The binder lies against one face of its target, an archease from Chloroflexota: a helix that mixes greasy side chains with acidic ones, bordered by a loop carrying a tryptophan and by the edge of a strand. Such a surface offers a binder two kinds of foothold, hydrophobic patches to cover and negative charges to pair with.

Target sequence: MVGVVAVLTSSVQADRAASRQTGGGTVPETTRTQESGYEILEHTADIGVAAWGPTPADAFAAAARGMFAIMLGSDPQGWRGNGRPATIEVEVTGEDWPALLVNWLSELLFHFEVDWFVPLSYEFHECAPPRCQARVTGRHLERLDDVCGVGIKAVTYHQIAVQVGETRTDVRVIFDI

The binder is a minibinder of 64 residues, and its first two helices make the contacts.

Starting binder sequence: SSPYREIFKALIYIAKKYGVSDELLDEIKDLIREVWRQGYITEEQEERLLRLIERVAAEIRAQQ

In silico complex, binder last:
Amino acid sequence: MVGVVAVLTSSVQADRAASRQTGGGTVPETTRTQESGYEILEHTADIGVAAWGPTPADAFAAAARGMFAIMLGSDPQGWRGNGRPATIEVEVTGEDWPALLVNWLSELLFHFEVDWFVPLSYEFHECAPPRCQARVTGRHLERLDDVCGVGIKAVTYHQIAVQVGETRTDVRVIFDI
Amino acid sequence: SSPYREIFKALIYIAKKYGVSDELLDEIKDLIREVWRQGYITEEQEERLLRLIERVAAEIRAQQ
Repeated sequence: MVGVVAVLTSSVQADRAASRQTGGGTVPETTRTQESGYEILEHTADIGVAAWGPTPADAFAAAARGMFAIMLGSDPQGWRGNGRPATIEVEVTGEDWPALLVNWLSELLFHFEVDWFVPLSYEFHECAPPRCQARVTGRHLERLDDVCGVGIKAVTYHQIAVQVGETRTDVRVIFDI
Repeated sequence: SSPYREIFKALIYIAKKYGVSDELLDEIKDLIREVWRQGYITEEQEERLLRLIERVAAEIRAQQ
């Protein structure tokens, strides 16, 4: 419950990003000005993320941002946690978009569990089946005091969705908590 | 969910809190990744886990 209020605040930021996408139309560098976003999904005992962006990579980054917002109890971009700056290389494979998304989020969850790594920004080299590869910049936490959200046990295939459009990708993922 | 997940989380927490050597921490992470990829743990891996736990305790004692 502690993280619920902070998570809802992050959903407001996602709504602002969506409005820019509809207002811009022909803005050069539209993928940079077409903002990505996420919304936390809470129904009964399940928690998850609906996320979007101009490209599949942007949507995958937004999904990761939402997953970490759940765990931290606040949006990672505004999060003032501890730890040392770090960059890691993340590469996963998947036969289709759902598998690629699950494996992407699961690998980041692994780095959080064993290295206390919290992603803050993403540079994708590739994000389309069969491979997703990104340089991820963030922090290795030294203490877990500021991790105030909900623990995630696993990324699941429950109600998984990846919808790739010409100018927008939408994803949906549910977590085991 | 595997009961070893909680054991691994506790071991990582203790190892980081008390600042064990990078080599020992890497060995712990290697075992965790093996088990995570498999979805189960073998007897040989359980023995390896026990030895890693003992080494963590030994390194912590050596710091005191």

On the target helix, Leu109, Phe110 and Val114 are the greasy residues, and Glu107, Glu113 and Asp115 the acidic ones. Trp116 and Leu144 sit in loops, and Lys153 in a strand. In the starting model, binder helix 1 places Arg5 in a salt bridge with Glu113 and within hydrogen-bonding reach of the backbone of Ile152 and Lys153. Further along, Ile12 covers Val114, Tyr13 lies on Trp116 and Leu144, and Lys16 rests on Asp115 and Trp116. From helix 2, Lys29 pairs with Asp115, Ile32 covers Phe110 and Val114, Arg33 pairs with Glu107, and Trp36 lies over Leu109 and Phe110.

Everything here, structures and outcomes alike, is computed by a structure prediction model that scores its own interfaces; nothing was measured. Each step is compared with the parent, the best design so far.

The first step makes the edit Ile12→Leu in helix 1. The calculation strongly disfavors it, and the parent stays. Ile12 covers the target's Val114, whereas the model finds no dependable placement for Leu12. The two side chains are equally greasy and differ only in shape, so shape may matter here, though the contacts cannot confirm it.

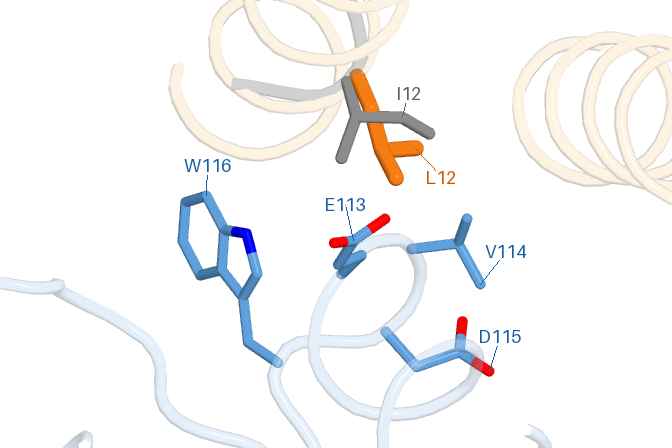
Ile12→Leu near the target's Val114 and Trp116, with the variant laid onto the parent's pose; the old side chain is gray, the new one orange and the target's residues blue. Dashes in these pictures mark polar contacts in a single prediction; a bond that most other predictions lack is treated as absent in the text.

The next step turns to the same helix with Lys16→Glu. The modelled interface deteriorates badly, and the edit is dropped. In the parent, Lys16 sits against the target's Asp115 and Trp116; Glu16 has no reliable pose. A likely reason is charge: the edit puts a negative side chain where the target is already negative.

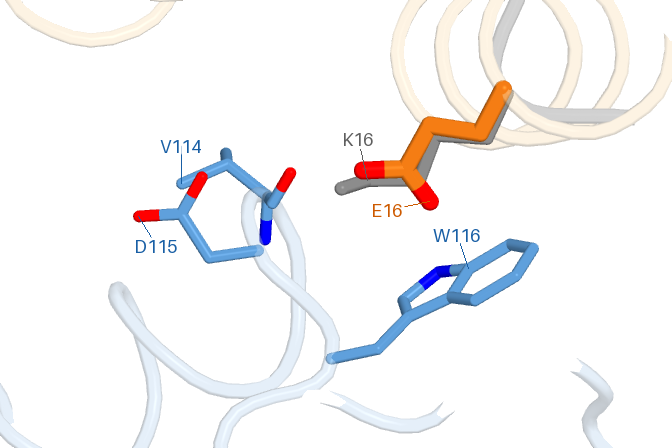
Lys16→Glu near the target's Asp115 and Trp116, with the variant laid onto the parent's pose.

Now helix 2 is edited, with Trp36→His. This is favored by the calculation, and the new design becomes the parent. Trp36 lay on Leu109 and Phe110; His36 keeps Phe110 and gains a hydrogen bond to the target's Glu107. The binder also shifts: Arg33 now pairs with Asp115, while Arg5 gives up its backbone hydrogen bonds and its packing against Lys153. The gain probably owes something to a polar partner for Glu107.

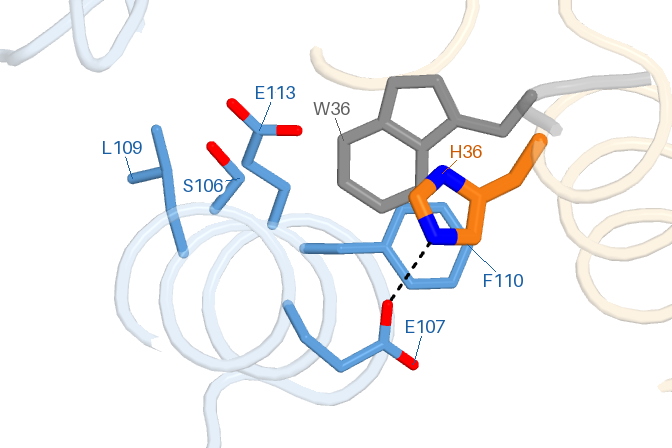
Trp36→His near the target's Glu107, Leu109 and Phe110.

Four edits come together in the following step: Arg5→Lys + Lys9→His + Tyr13→Trp + Ile32→Val. The set is expected to hurt considerably, and the parent is kept. Much of the interface survives on paper. Lys5 still pairs with Glu113 and gains a hydrogen bond to the backbone of Lys153, His9 still lies against Glu113, and Trp13 still covers Trp116 and Leu144. The visible loss is at position 32, where the smaller valine reaches Val114 but no longer Phe110. That may contribute, but the set does not show which edit is to blame.

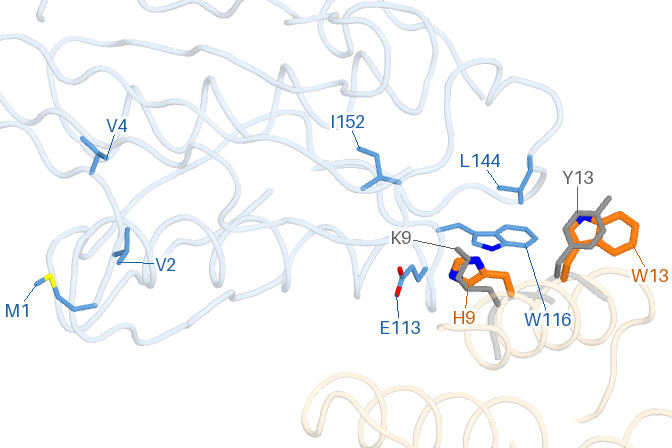
Tyr13→Trp and Lys9→His near the target's Glu113, Trp116 and Leu144.

Position 16 returns in the next step, this time as Lys16→Tyr. The calculation again disfavors the edit by a wide margin, so Lys16 remains. In this parent Lys16 rests on the target's Trp116, and Tyr16 cannot be placed with confidence. An aromatic side chain beside a tryptophan might look promising, and the contacts do not explain why it fares so poorly.

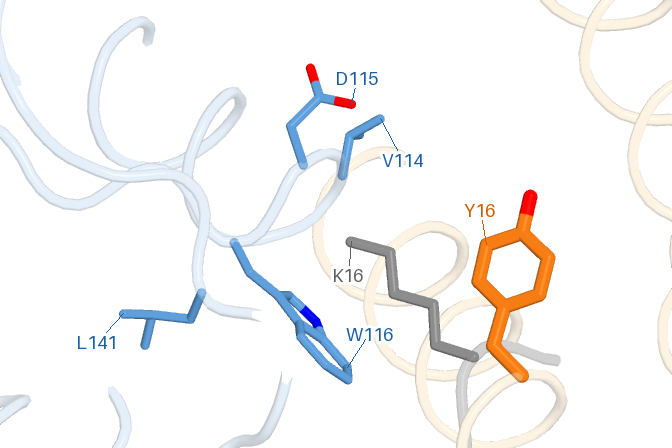
Lys16→Tyr near the target's Asp115 and Trp116, with the variant laid onto the parent's pose.

Another step at the same position tries Lys16→Val. It too brings a large predicted loss, and the parent is unchanged. Valine is smaller than tyrosine and purely greasy, yet it also lacks a trustworthy pose against Trp116. Since a bulky and a compact replacement both do badly, size alone does not account for the result, and the contacts offer no better answer.

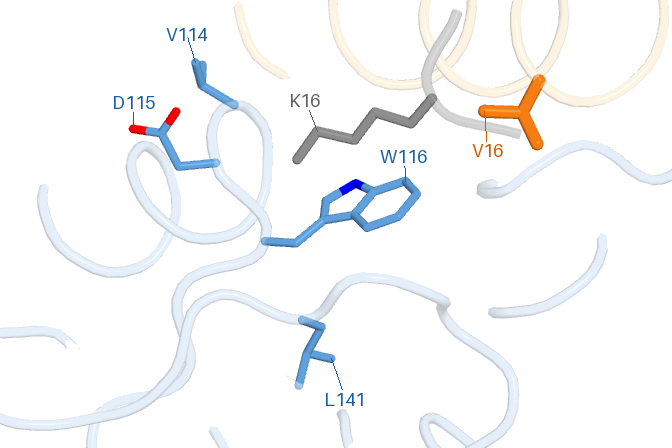
Lys16→Val near the target's Asp115 and Trp116, with the variant laid onto the parent's pose.

Leucine is introduced at four places in the step that follows: Glu6→Leu + Ile14→Leu + Ile32→Leu + Arg33→Leu. The modelled interface becomes much worse, and the set is set aside. Positions 6 and 14 make no steady contact with the target after the edits, and Leu32 still covers Phe110 and Val114. Leu33 keeps Phe110 but loses the salt bridge that Arg33 made with Asp115. Losing that charge pair is a plausible cause, though the four edits cannot be separated.

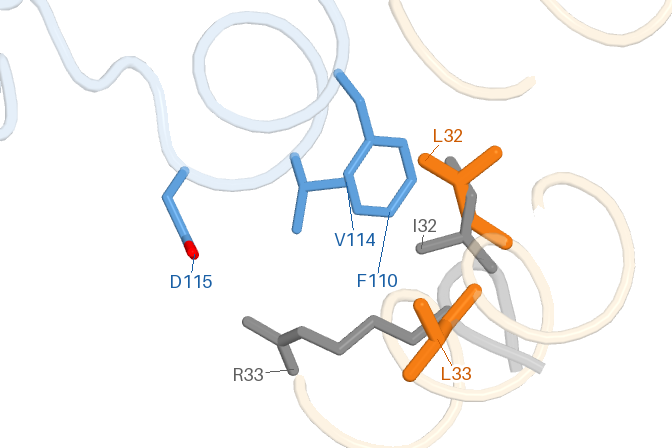
Ile32→Leu and Arg33→Leu near the target's Phe110, Val114 and Asp115.

The next step combines Arg5→His + Tyr13→Leu + Lys16→Arg + His36→Asp. The calculation disfavors it, less severely than the previous set, and the parent stands. The binder settles in a different pose. His5 now meets Glu107 and Phe110, and Arg16 forms a salt bridge with Glu113. Against these gains, Leu13 abandons Trp116 and Leu144 and only grazes Lys153, while Asp36 sits near Asp115. Two like charges close together probably count against the set, but no single edit can be held responsible.

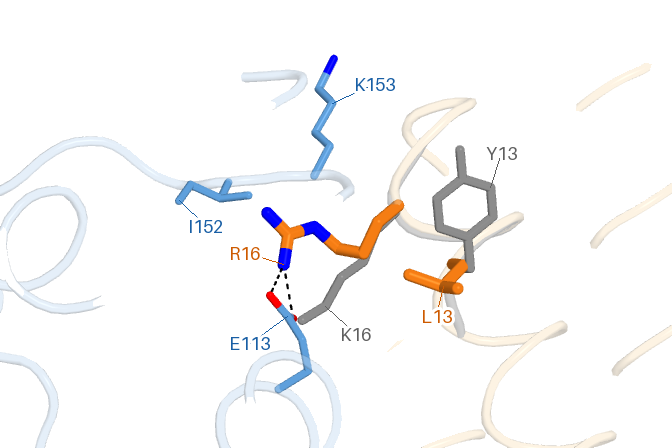
Lys16→Arg and Tyr13→Leu near the target's Glu113, Ile152 and Lys153, with the parent binder laid onto the new pose.

A single edit follows, Lys17→Tyr, next door to position 16. The modelled interface improves, and Tyr17 is carried forward. Neither the old lysine nor the new tyrosine makes a steady contact with the target, so the contacts leave this gain unexplained.

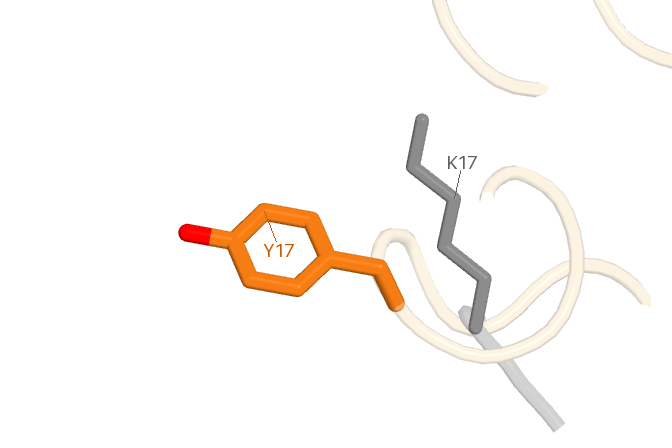
Lys17→Tyr on binder helix 1, where no target residue is close enough to be drawn.

The step after that makes the edits Pro3→Trp + Tyr4→Trp + Tyr13→Trp + Ile53→Leu. The set is expected to hurt, and the parent is retained. Positions 3, 4 and 53 have no steady target contact before or after. Trp13 covers the same two residues as Tyr13, Trp116 and Leu144. With the contacts at the edited positions so alike and the pose only shifted, the cause remains open.

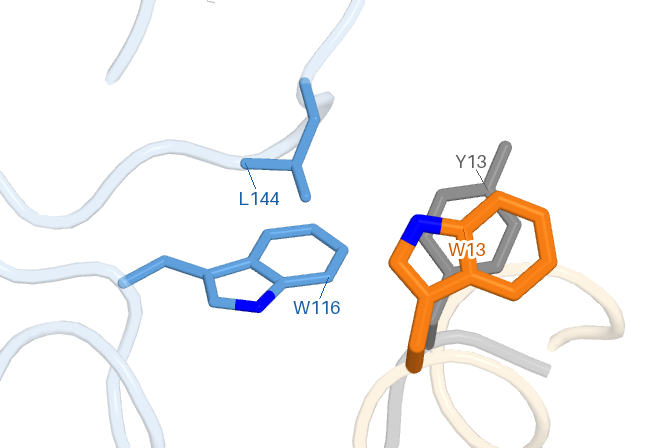
Tyr13→Trp near the target's Trp116 and Leu144.

Both helices change in the next step, Lys16→Ser + Asp22→Glu + Ile32→Pro + Arg33→Tyr. The calculation favors the set, which becomes the new parent. Ser16 still touches Trp116, Pro32 still covers Phe110 and Val114, and position 22 stays clear of the target. The widest change is at position 33. Arg33 lay on Phe110 and paired with Asp115; Tyr33 packs against Phe110, His111, Val114 and Asp115, with hydrogen bonds to His111 and Asp115. Elsewhere, Arg5 regains its hydrogen bond to the backbone of Lys153, and Ile12 reaches Trp116. An aromatic ring with a polar hydroxyl suits so mixed a patch, which may explain part of the gain, but the edits were not tested apart.

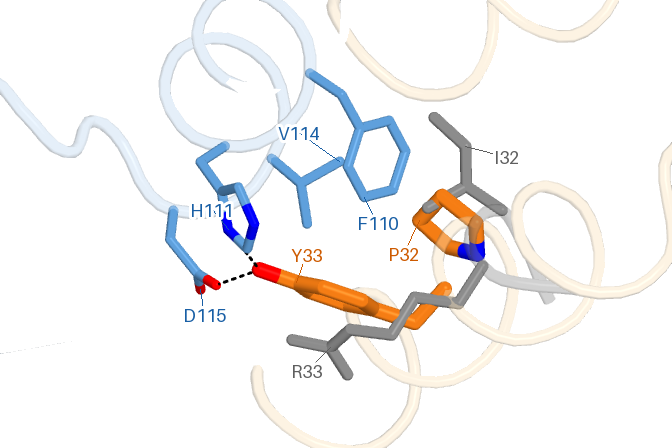
Arg33→Tyr and Ile32→Pro near the target's Phe110, His111, Val114 and Asp115.

Next come Glu6→Asp + Ile12→Leu + Tyr33→Glu + His36→Arg. The predicted loss is large, and none of the four is kept. The model places none of the new side chains dependably, so what they do at the interface is unknown. What they replace is clearer: Ile12 on Val114 and Trp116, Tyr33 across its broad patch, and His36 on Glu107 and Phe110. A negative Glu33 beside Asp115 would probably be unwelcome, though its share of the loss cannot be isolated.

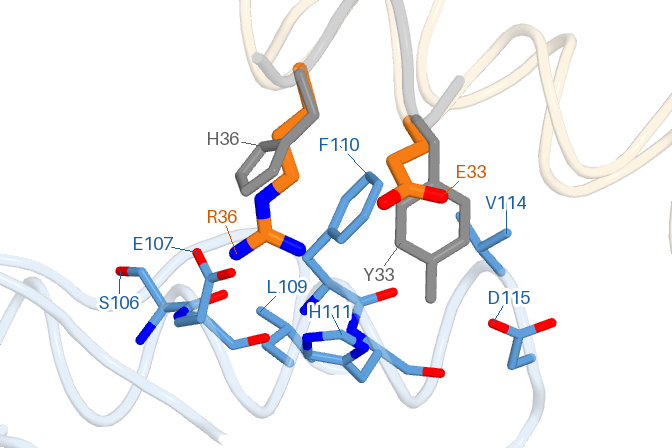
Tyr33→Glu and His36→Arg near the target's Glu107, Phe110, His111 and Asp115, with the variant laid onto the parent's pose.

Helix 2 is edited again with Lys29→Phe. This is strongly disfavored by the calculation, and lysine stays. Lys29 lies on Val114 and forms a salt bridge with Asp115; Phe29 has no dependable placement. Phenylalanine could cover a greasy neighbor but cannot pair with an acid, which is the likely weakness.

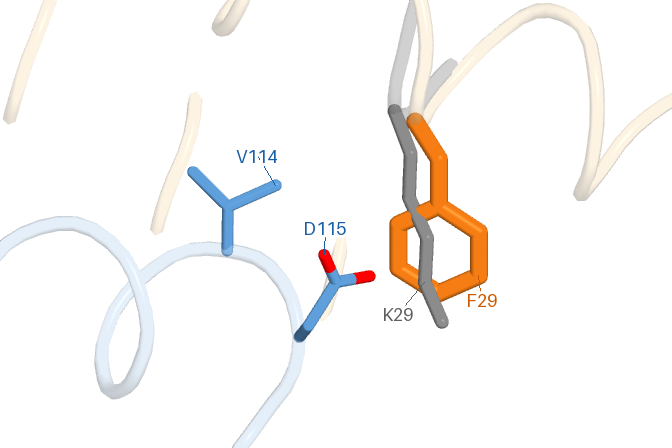
Lys29→Phe near the target's Val114 and Asp115, with the variant laid onto the parent's pose.

The same position then takes Lys29→Ile. The modelled interface again deteriorates sharply, and the parent holds. This time the side chain can be seen: Ile29 only skims Val114 and Asp115, and the salt bridge is gone. The pose shifts, and Arg5 loses its hydrogen bond to the backbone of Lys153. As with phenylalanine, the missing positive charge is the simplest explanation.

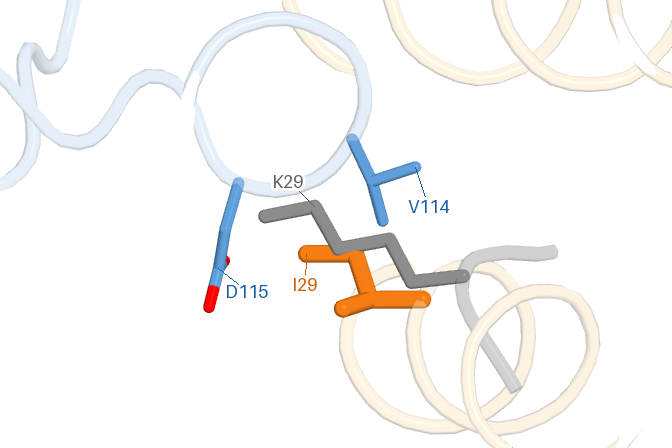
Lys29→Ile near the target's Val114 and Asp115.

Helix 1 is trimmed in the next step by Lys9→Ala. The edit is expected to hurt, and it is not adopted. Lys9 packs against the target's Glu113, which the short Ala9 scarcely reaches. Arg5 also loses its packing on Glu113 and its hydrogen bond to the backbone of Lys153, and Pro32 loses Phe110. Removing a long, positive side chain beside an acid probably matters here.

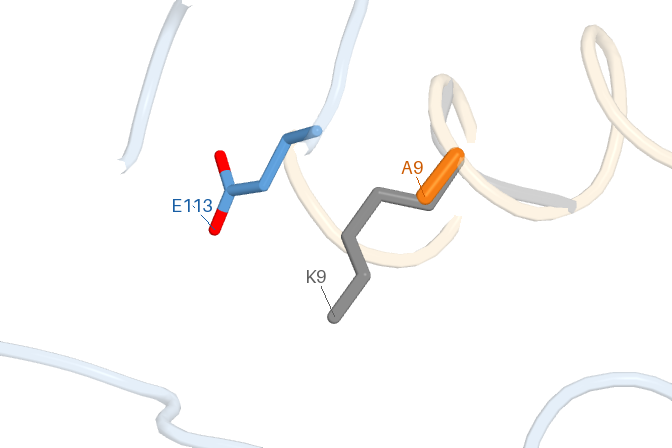
Lys9→Ala near the target's Glu113, with the parent binder laid onto the new pose.

Larger side chains feature in the step Arg5→Tyr + Tyr13→Trp + Ser16→Lys + Pro32→Phe. The calculation marks the set down heavily, and the parent remains. Tyr5 gives up the salt bridge with Glu113 and the hydrogen bond to the backbone of Lys153, keeping only slight contact with Phe110 and Glu113. Trp13 holds Trp116 but loses Leu144, while Lys16 and Phe32 keep the contacts of the residues they replace. The lost charge pair at position 5 is a likely contributor, though not a proven one.

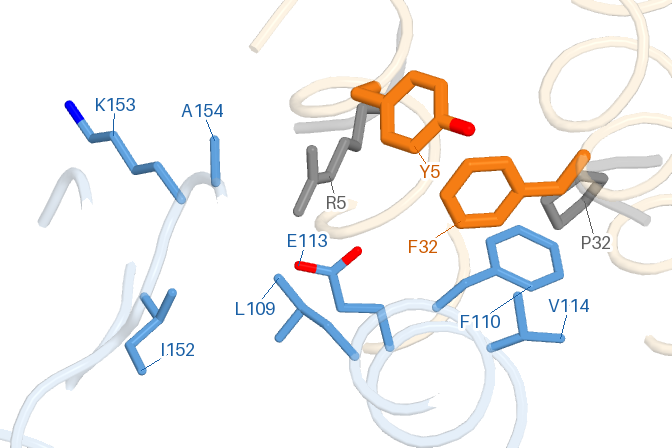
Arg5→Tyr and Pro32→Phe near the target's Phe110, Glu113, Val114 and Lys153.

One more step returns to position 12 with Ile12→Glu. The predicted interface suffers a large loss, and isoleucine is kept. Ile12 covers Val114 and Trp116, while Glu12 finds no reliable pose. A charged side chain is poorly suited to a greasy contact, and acids lie close by on the target as well.

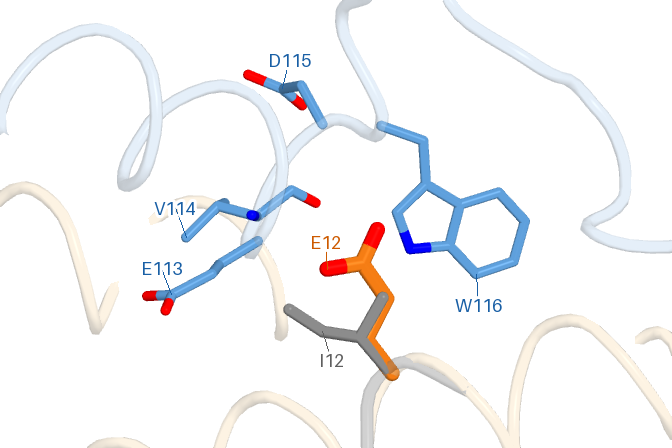
Ile12→Glu near the target's Val114, Asp115 and Trp116, with the variant laid onto the parent's pose.

With every step told, the best design is the parent formed when Ser16, Glu22, Pro32 and Tyr33 joined the earlier His36 and Tyr17. The calculation favors it strongly over the starting design.

Final binder sequence: SSPYREIFKALIYIASYYGVSEELLDEIKDLPYEVHRQGYITEEQEERLLRLIERVAAEIRAQQ

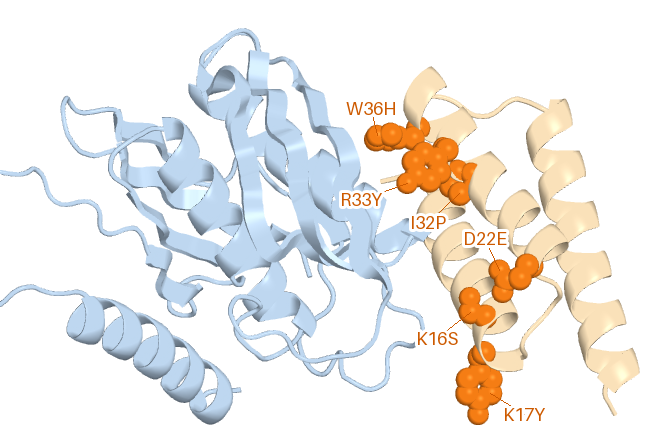
The whole final complex, with the target in pale blue, the binder in pale orange and the side chains that differ from the start as orange spheres.

What the predictions favor on this target is a division of labor. Positive side chains belong opposite the acids: Lys29 for Asp115, where both greasy replacements fail on their own, and Lys9 for Glu113, where alanine alone costs plainly. Arg5, also facing Glu113, is best left alone, although its replacements were only tried in company. Position 12 calls for isoleucine over Val114 and Trp116, since leucine and glutamate each fail there singly. Tyr13 suits Trp116 and Leu144; tryptophan and leucine appear only in sets that lose.

Polar groups that can also pack do well at the other end of the helix. His36, favored on its own over tryptophan, serves Glu107 and Phe110, and Tyr33 spans Phe110 to Asp115. Tyr33, Pro32 and Ser16 arrived together, so their separate worth is uncertain. Position 16 is delicate: glutamate, tyrosine and valine each failed there in place of lysine, and serine is supported only as part of its set. Tyr17 helps in the calculation without touching the target, so it is a result to keep rather than a rule to extend. Above all, the predictions advise against adding negative charge near Glu113 and Asp115, and against giving up a salt bridge merely to gain a greasier surface.